A minibinder against the RsbRD N-terminal domain

The starting design was a helical minibinder of 65 residues that lay with its first three helices against a largely helical surface of its target, a bacterial RsbT co-antagonist protein RsbRD N-terminal domain-containing protein.

Target sequence: MISISIINTLRENHDEVIRRWLEGMHGCIAEDFEEMMLTPMGNGVANKLFGYAVEFLGAEAYEELEVLHKVQAAARDASYRRAAVGFGLTDIVVTALSFRKALNETLINHVTPSSAEDSSNLLAAVLALNRFGDTMVSGDIAGFFACRDFTDSGGEAAA

Starting binder sequence: MNVLRALMRLSPAEEDGLIEFVRRRPDSPRIPKVLRVLSESKNPAVLAFVREARPEHEARRRRRR

Predicted structure:
Amino acid sequence: MISISIINTLRENHDEVIRRWLEGMHGCIAEDFEEMMLTPMGNGVANKLFGYAVEFLGAEAYEELEVLHKVQAAARDASYRRAAVGFGLTDIVVTALSFRKALNETLINHVTPSSAEDSSNLLAAVLALNRFGDTMVSGDIAGFFACRDFTDSGGEAAA
Amino acid sequence: MNVLRALMRLSPAEEDGLIEFVRRRPDSPRIPKVLRVLSESKNPAVLAFVREARPEHEARRRRRR
């Protein structure tokens, strides 16, 4: 179980996570995609995923899959919408990787372990956030290809 | 039931964000696809926006030639 002090540290530094995320994307994705990420289409999803990251760190073992299913679904739905407006999979995934990096860097910047137990607790949290990040990317891939499959099956013509 | 409707639902805030994008970046190459996505909305106000924005976007493209 992840230490409550680590969970609270992440929760209290939401704005730093968002700032690090936006900084990490700058110059790495298409300019108009970056601009769209500043709208509720981008930052609303980031806020939802931040809440799920905090929820996942606080989850008991029997709850973990349920939380990860919510993470995957949110990422899938967002990726589908982004693919629908013409953004490529690489830019979509870079967004997710930048978010995972922002979560980890924020936590490491604010946690100073003073014992072997503290170090083990921080490592466990970083490993949990990596599982969270893997799930986000899985959702991104699923959503992107769901959009392409819809287009390939003639969904455009049906409209 | 439309497959797009079953797979994707934009919240009102997401729709508003895309409308804002169209207004702030009227020359973006993303506009045709953004307007297509907005045209699937169930909100009459969003559909009215799309009806007005399409001819304005076309007029802008013609002036650039």
């Amino acid at each position: 179980m992840i230490s409550i002090s680590i969970i609270n540290t992440l929760r209290e530094n939401h704005d730093e996570v968002i700032r690090r995320w936006l900084e990490g994307m700058h110059g790495c994705i298409a300019e108009d995609f970056e601009e769209m990420m500043l709208t509720p289409m981008g930052n609303g999803v980031a806020n939802k995923l931040f809440g799920y990251a905090v929820e996942f760190l606080g989850a008991e073992a029997y709850e973990e899959l349920e939380v990860l299913h919510k993470v995957q679904a949110a990422a899938r739905d967002a990726s589908y919408r982004r693919a629908a407006v013409g953004f490529g999979l690489t830019d979509i995934v870079v967004t997710a990787l930048s978010f995972r990096k922002a979560l980890n860097e924020t936590l490491i910047n604010h946690v100073t372990p003073s014992s072997a137990e503290d170090s083990s607790n921080l490592l466990a949290a970083v490993l949990a956030l990596n599982r969270f990040g893997d799930t986000m990317v899985s959702g991104d891939i699923a959503g992107f290809f769901a959009c392409r499959d819809f287009t390939d099956s003639g969904g455009e013509a049906a409209a | 039931m439309n497959v797009l409707r079953a797979l994707m639902r934009l919240s009102p805030a997401e729709e508003d964000g895309l409308i804002e994008f169209v207004r702030r970046r009227p020359d973006s190459p993303r506009i045709p696809k953004v307007l297509r996505v907005l045209s699937e909305s169930k909100n009459p106000a969003v559909l009215a926006f799309v009806r007005e924005a399409r001819p304005e976007h076309e007029a802008r493209r013609r002036r650039r030639r």

The binder's first helix set Leu4, Leu7 and Met8 against target Tyr80. Its second crossed target Met36, Pro40 and Met41, the following loop reached target Asp32 and Glu35, and its third helix covered target Val85. All structures and binding changes described here were computed by modelling each variant, and none was measured. Substitutions always refer to the binder.

1. The first variant combined Ser28 to Phe, Arg30 to Ala and Lys33 to Tyr. Ser28, in the loop, had hydrogen-bonded to target Asp32. On the third helix, Arg30 had formed a salt bridge with that aspartate and contacted target Gly86 and Phe87, while Lys33 had rested on target Val85. Predicted affinity declined steeply. The binder could no longer be placed reliably, plausibly because target Asp32 had lost its polar partners, although no single substitution could be blamed.

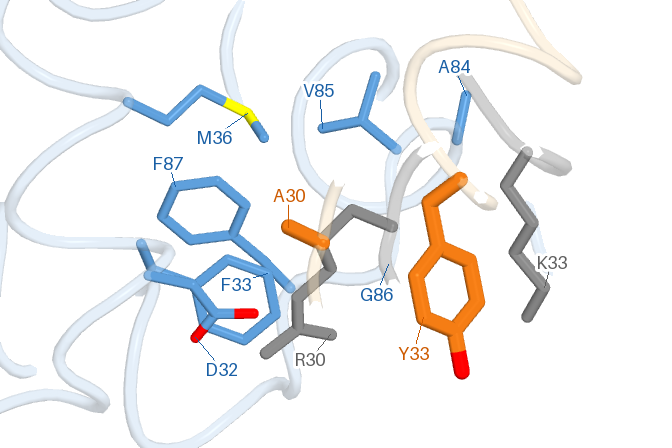
Arg30 to Ala and Lys33 to Tyr near target Asp32, Val85 and Phe87, with old side chains gray, new ones orange and target residues blue. These views use one predicted model apiece and draw its polar contacts as dashes; some don't hold up in repeat predictions, and the text doesn't count them.

2. Phe21 to Val came with Arg36 to Lys. Phe21, on the second helix, had lain against target Asp32 and Met36, and Arg36, on the third, had grazed target Gly155 and Glu156. The variant was predicted to bind about as strongly as the running best, still the starting design, and was not kept. Val21 met target Glu35 and Met36, while Lys36 found no lasting partner. A smaller hydrophobic side chain apparently sufficed at position 21.

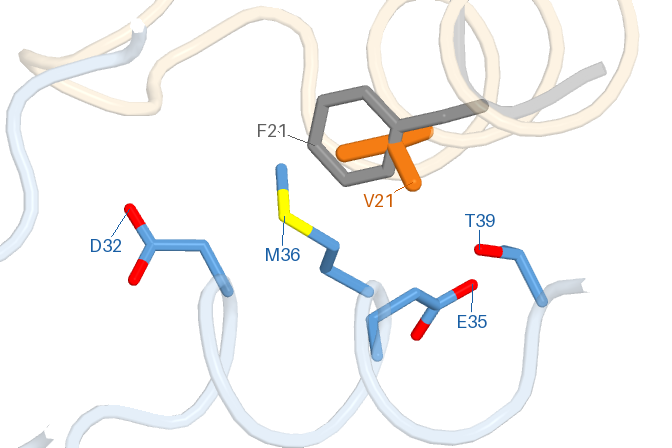
Phe21 to Val beside target Asp32, Glu35 and Met36.

3. Phe21 to Asn was paired with Arg25 to Asp, replacing the ring over target Met36 and the loop arginine that had formed a salt bridge with target Glu35. Together they greatly destabilized the modelled complex. No dependable pose emerged, but an aspartate would probably repel the acidic target patch, and asparagine is a poor cover for methionine.

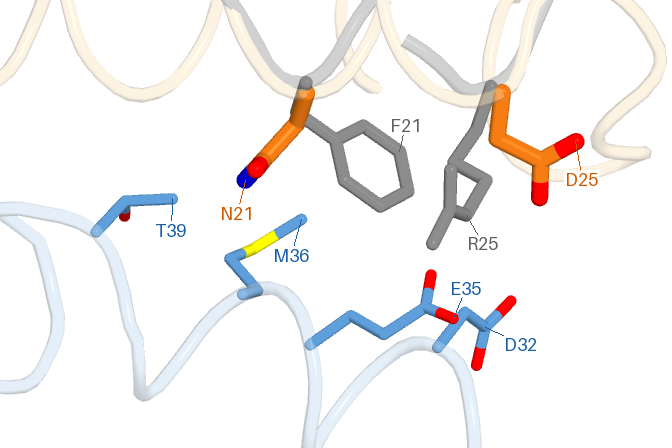
Phe21 to Asn and Arg25 to Asp, laid onto the earlier design's pose, near target Asp32, Glu35 and Met36.

4. The third helix received Arg30 to Lys, Arg36 to Gln and Val37 to Ala. Arg30 had linked target Asp32 with the backbone of target Gly86, Arg36 had brushed target Glu156, and Val37 had covered target Ala84 and Val85. The changes decreased predicted affinity and left the binder's placement uncertain. Losing either the branched valine or the guanidinium group at position 30 could have been responsible.

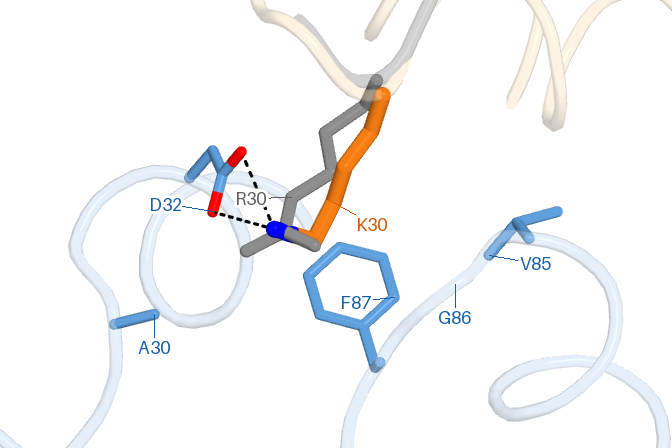
Arg30 to Lys near target Asp32, Gly86 and Phe87.

5. Met8 to Leu and Lys33 to Asn altered residues that had leaned on target Tyr80 and Val85, respectively. This variant was expected to surpass the running best, and both substitutions were carried forward. Leu8 stayed on target Tyr80, while Asn33 fitted against target Val85 and Gly86 and hydrogen-bonded to the backbone of target Ala84. Binder Leu4 also gained a backbone hydrogen bond to target Tyr80. A short amide may suit the exposed backbone where a target helix ends, though the less flexible leucine could equally have helped.

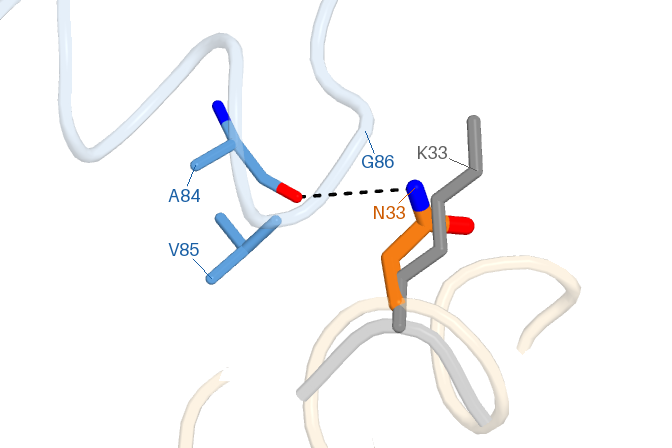
Lys33 to Asn beside target Ala84, Val85 and Gly86.

6. Next came Leu4 to Ala, Asn33 to Asp and Ser39 to Gly. Leu4 had contacted target Tyr80 and Phe150, Asn33 had bonded to target Ala84, and Ser39 had no regular partner. Computed affinity declined. Ala4 retained only target Phe150, and Asp33 only target Val85. Alanine was probably too short to reach the tyrosine, and aspartate cannot donate a hydrogen bond to a backbone carbonyl. Glycine may also have loosened the third helix.

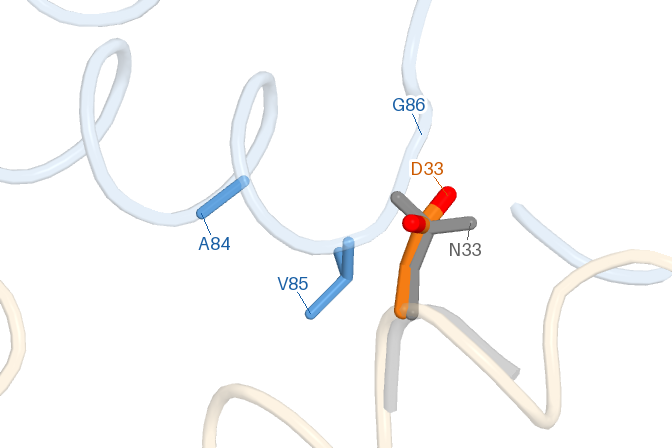
Asn33 to Asp beside target Ala84, Val85 and Gly86.

7. Leu4 to Met accompanied Glu14 to Trp. Leu4 had sat against target Tyr80 and Phe150, while Glu14, on the second helix, had touched target Pro40 and paired with target Arg81. The variant was predicted to bind far less strongly than the running best. Its pose was too uncertain to read, but exchanging a salt bridge for a bulky indole seemed the likelier cause.

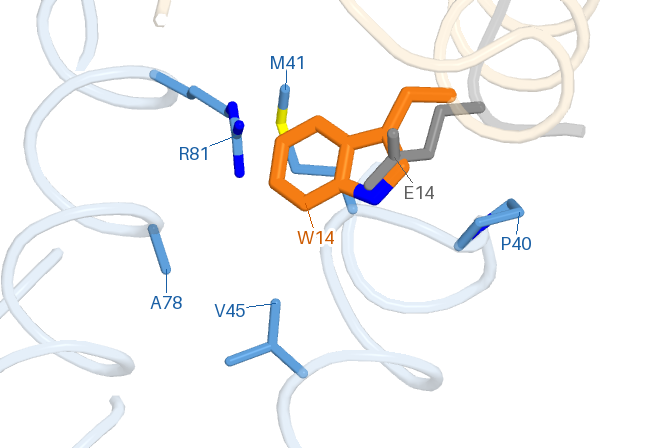
Glu14 to Trp among target Pro40, Met41 and Arg81.

8. Leu7 to Met, Ala13 to Leu and Arg30 to Lys were tried together. Leu7 had lain on target Asp77 and Tyr80, Ala13 on target Pro40, and Arg30 between target Asp32 and Gly86. The modelled complex was severely destabilized. Met7 still reached target Tyr80, but Leu13 only skimmed target Pro40 and Met41, and Lys30 kept the salt bridge without the hydrogen bond to target Gly86. Lysine may have been an incomplete stand-in for arginine, or the larger residue at position 13 may have shifted the second helix.

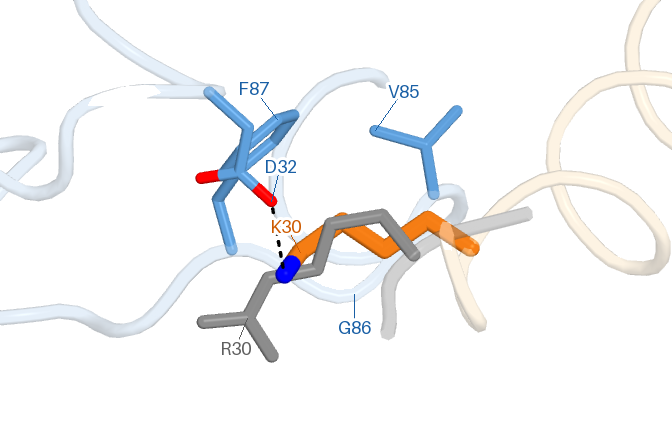
Arg30 to Lys with target Asp32, Val85, Gly86 and Phe87.

9. This variant carried Met1 to Ser, Ala13 to Glu and Glu40 to Tyr. Met1 had rested on target Phe150 and Ala13 on target Pro40, whereas Glu40, on the third helix, had made no persistent contact. The substitutions increased predicted affinity, and all entered the running best. Ser1, Glu13 and Tyr40 made only glancing contact with target Phe150, Pro40 and Glu156, respectively, so the contacts did not explain the gain.

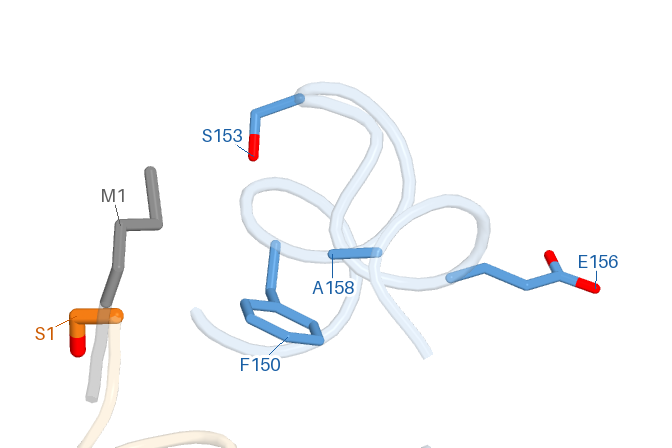
Met1 to Ser near target Phe150 and Glu156.

10. Ser1 to Ala and Arg24 to Phe changed peripheral residues that had just reached target Phe150 and Glu35, respectively. The variant was expected to fall short of the running best. Ala1 behaved much like the serine, while Phe24 settled against target Glu35 and binder Phe21 lost its contact there. An aromatic ring was probably a poorer neighbour for that carboxylate than a positive charge.

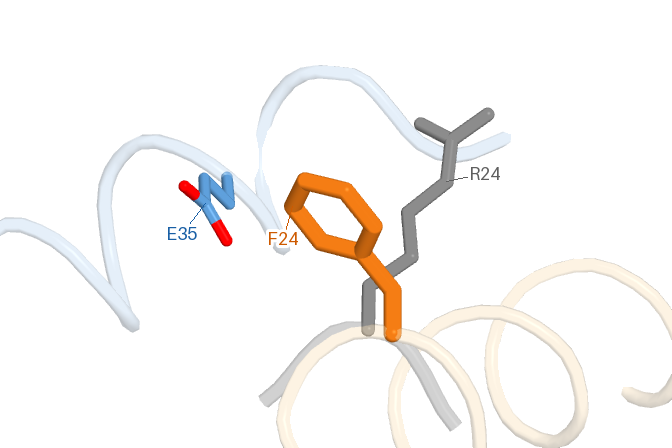
Arg24 to Phe beside target Glu35.

11. Leu7 to Phe was combined with Glu14 to Asp and Leu18 to Ala. Leu7 had contacted target Asp77, Tyr80 and Arg81, Glu14 had paired with target Arg81, and Leu18 had covered target Met41. Predicted affinity dropped sharply, and no trustworthy pose remained. The ring may have crowded the tyrosine, while the shortened side chains may have failed to reach their partners.

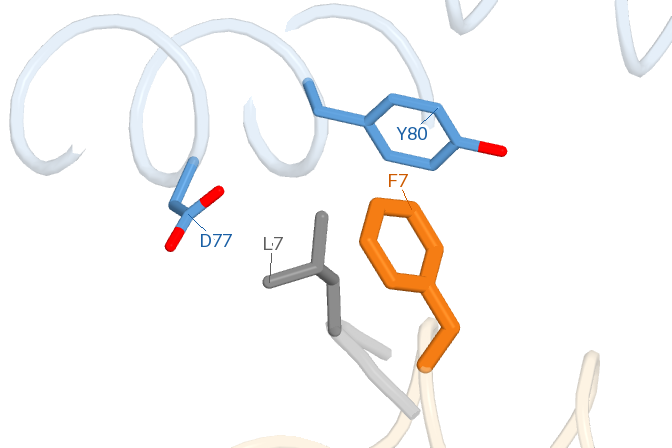
Leu7 to Phe beside target Asp77 and Tyr80.

12. Arg24 to Tyr came with Arg30 to Lys. Arg24 had lightly touched target Glu35, and Arg30 had engaged target Asp32 and Gly86. Modelled binding was much weaker than for the running best. Tyr24 had no stable contact, and although Lys30 preserved the salt bridge, binder Ser28 lost its hydrogen bond to target Asp32. Less positive charge and a disturbed polar network beside the acidic patch may both have contributed.

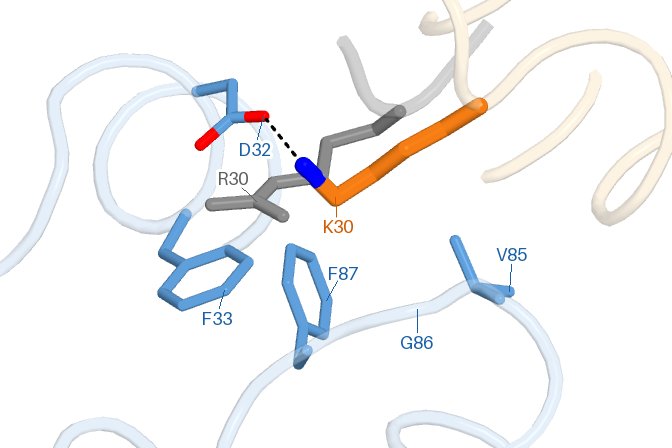
Arg30 to Lys near target Asp32, Phe33, Gly86 and Phe87.

13. Arg5 to Asp, Arg30 to Lys and Asn33 to Tyr followed. Arg5 had touched target Ala159, Arg30 had paired with target Asp32, and Asn33 had sat on target Val85 and Gly86. The combination strongly destabilized the predicted complex. Asp5 merely grazed target Phe150, but Lys30 and Tyr33 kept the earlier partners, so the contacts explained little. Lysine at position 30 was a suspect by recurrence, never having been tested alone.

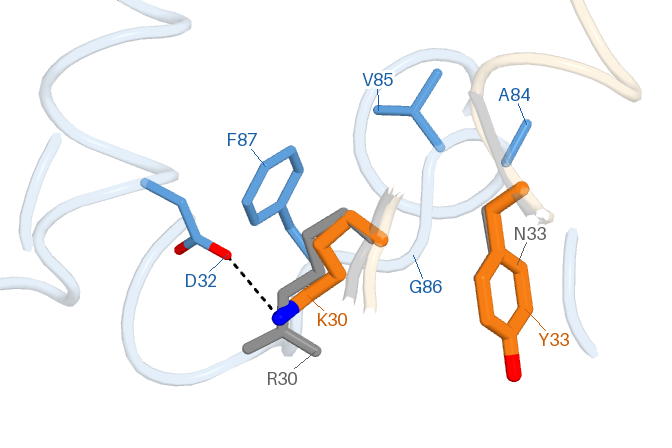
Arg30 to Lys and Asn33 to Tyr near target Asp32, Val85 and Gly86.

14. Arg36 to Asn was paired with Arg63 to Ala. By then Arg36 had formed a salt bridge with target Glu156, while Arg63, on the fourth helix, had no settled target contact. Computed affinity increased, and both substitutions were kept. Neither new residue engaged the target consistently, and binder Arg30 even lost its salt bridge to target Asp32. The contacts offered no explanation for the improvement.

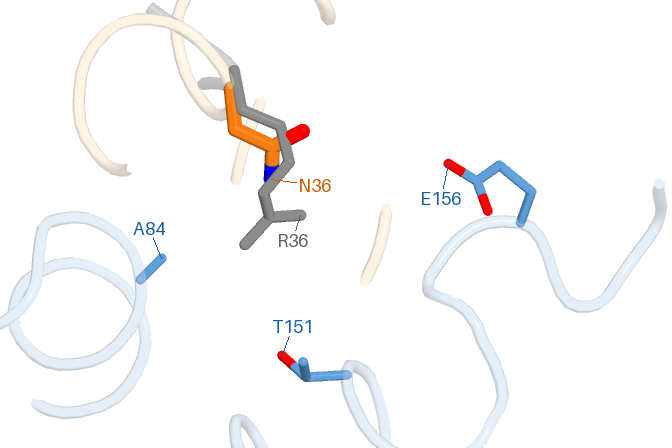
Arg36 to Asn with target Ala84, Thr151 and Glu156.

15. Leu7 to Pro accompanied Glu13 to Arg. Leu7 had lain against target Asp77 and Tyr80, its backbone hydrogen-bonded to target Arg81, and Glu13 had skimmed target Pro40. The variant was expected to bind less well than the running best. Pro7 touched target Phe150 instead, binder Leu4 lost that contact, and Arg13 rested on target Pro40. Proline probably distorted the first helix, and the return of binder Arg30's salt bridge evidently did not compensate.

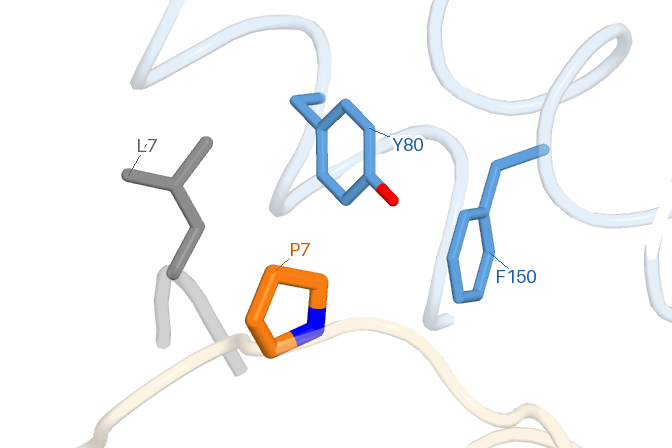
Leu7 to Pro near target Tyr80 and Phe150, with the old binder laid onto the new pose.

16. Val3 to Glu and Leu4 to Pro altered the beginning of the first helix. Val3 had lacked a regular partner, while Leu4 had contacted target Tyr80 and Phe150. Predicted affinity held about steady, and the running best was retained. Glu3 stayed free, and Pro4 kept both aromatic contacts without the backbone hydrogen bond. Proline is generally easier to accommodate in a helix's first turn, which may explain the tolerance.

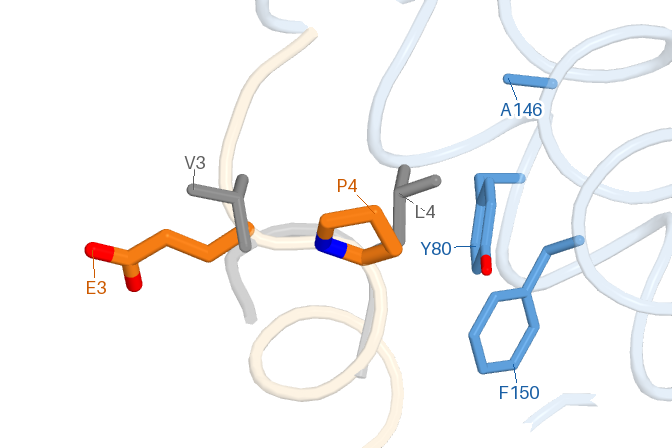
Leu4 to Pro and Val3 to Glu near target Tyr80, Ala146 and Phe150.

The best design overall was variant 14, which had a confidently modelled interface and was predicted to bind far better than the start. It carried Met1 to Ser, Met8 to Leu, Ala13 to Glu, Lys33 to Asn, Arg36 to Asn, Glu40 to Tyr and Arg63 to Ala.

Final binder sequence: SNVLRALLRLSPEEEDGLIEFVRRRPDSPRIPNVLNVLSYSKNPAVLAFVREARPEHEARRRARR

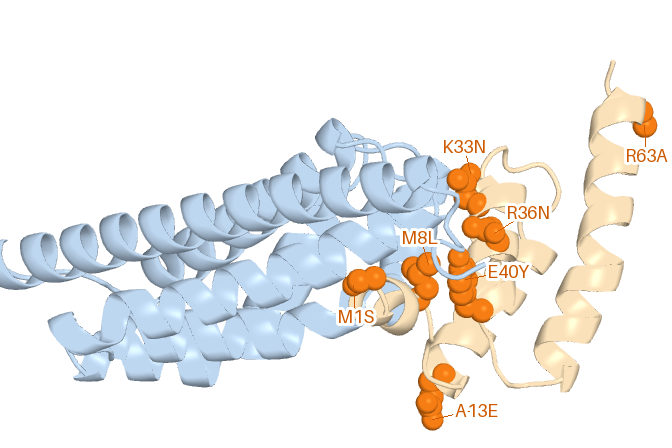
The whole final complex, with the target pale blue, the binder pale orange and side chains that differ from the start as orange spheres.

Against this target, the predictions favored hydrophobic contacts flanked by matched polar ones. Binder leucines at positions 4, 7 and 8 covered target Tyr80, Leu10 and Leu18 covered target Met41, and Val34 and Val37 covered target Val85. Position 21 accepted phenylalanine or valine over target Met36. The favored polar residues were Glu14 opposite target Arg81, Arg24 and Arg25 opposite target Glu35, Ser28 at target Asp32, and a neutral Asn33 beside target Val85 and Gly86. Arginine was preferred at position 30, where it finally lay on target Phe33 and Met36, suggesting that its shape mattered as well as its charge.

The predictions disfavored variants that replaced Arg30, even with lysine, put acidic or aromatic residues in place of the arginines facing target Glu35, altered Glu14 or Leu7, or trimmed hydrophobic interface residues to alanine. Because every variant combined substitutions, these preferences remain inferences about the individual positions.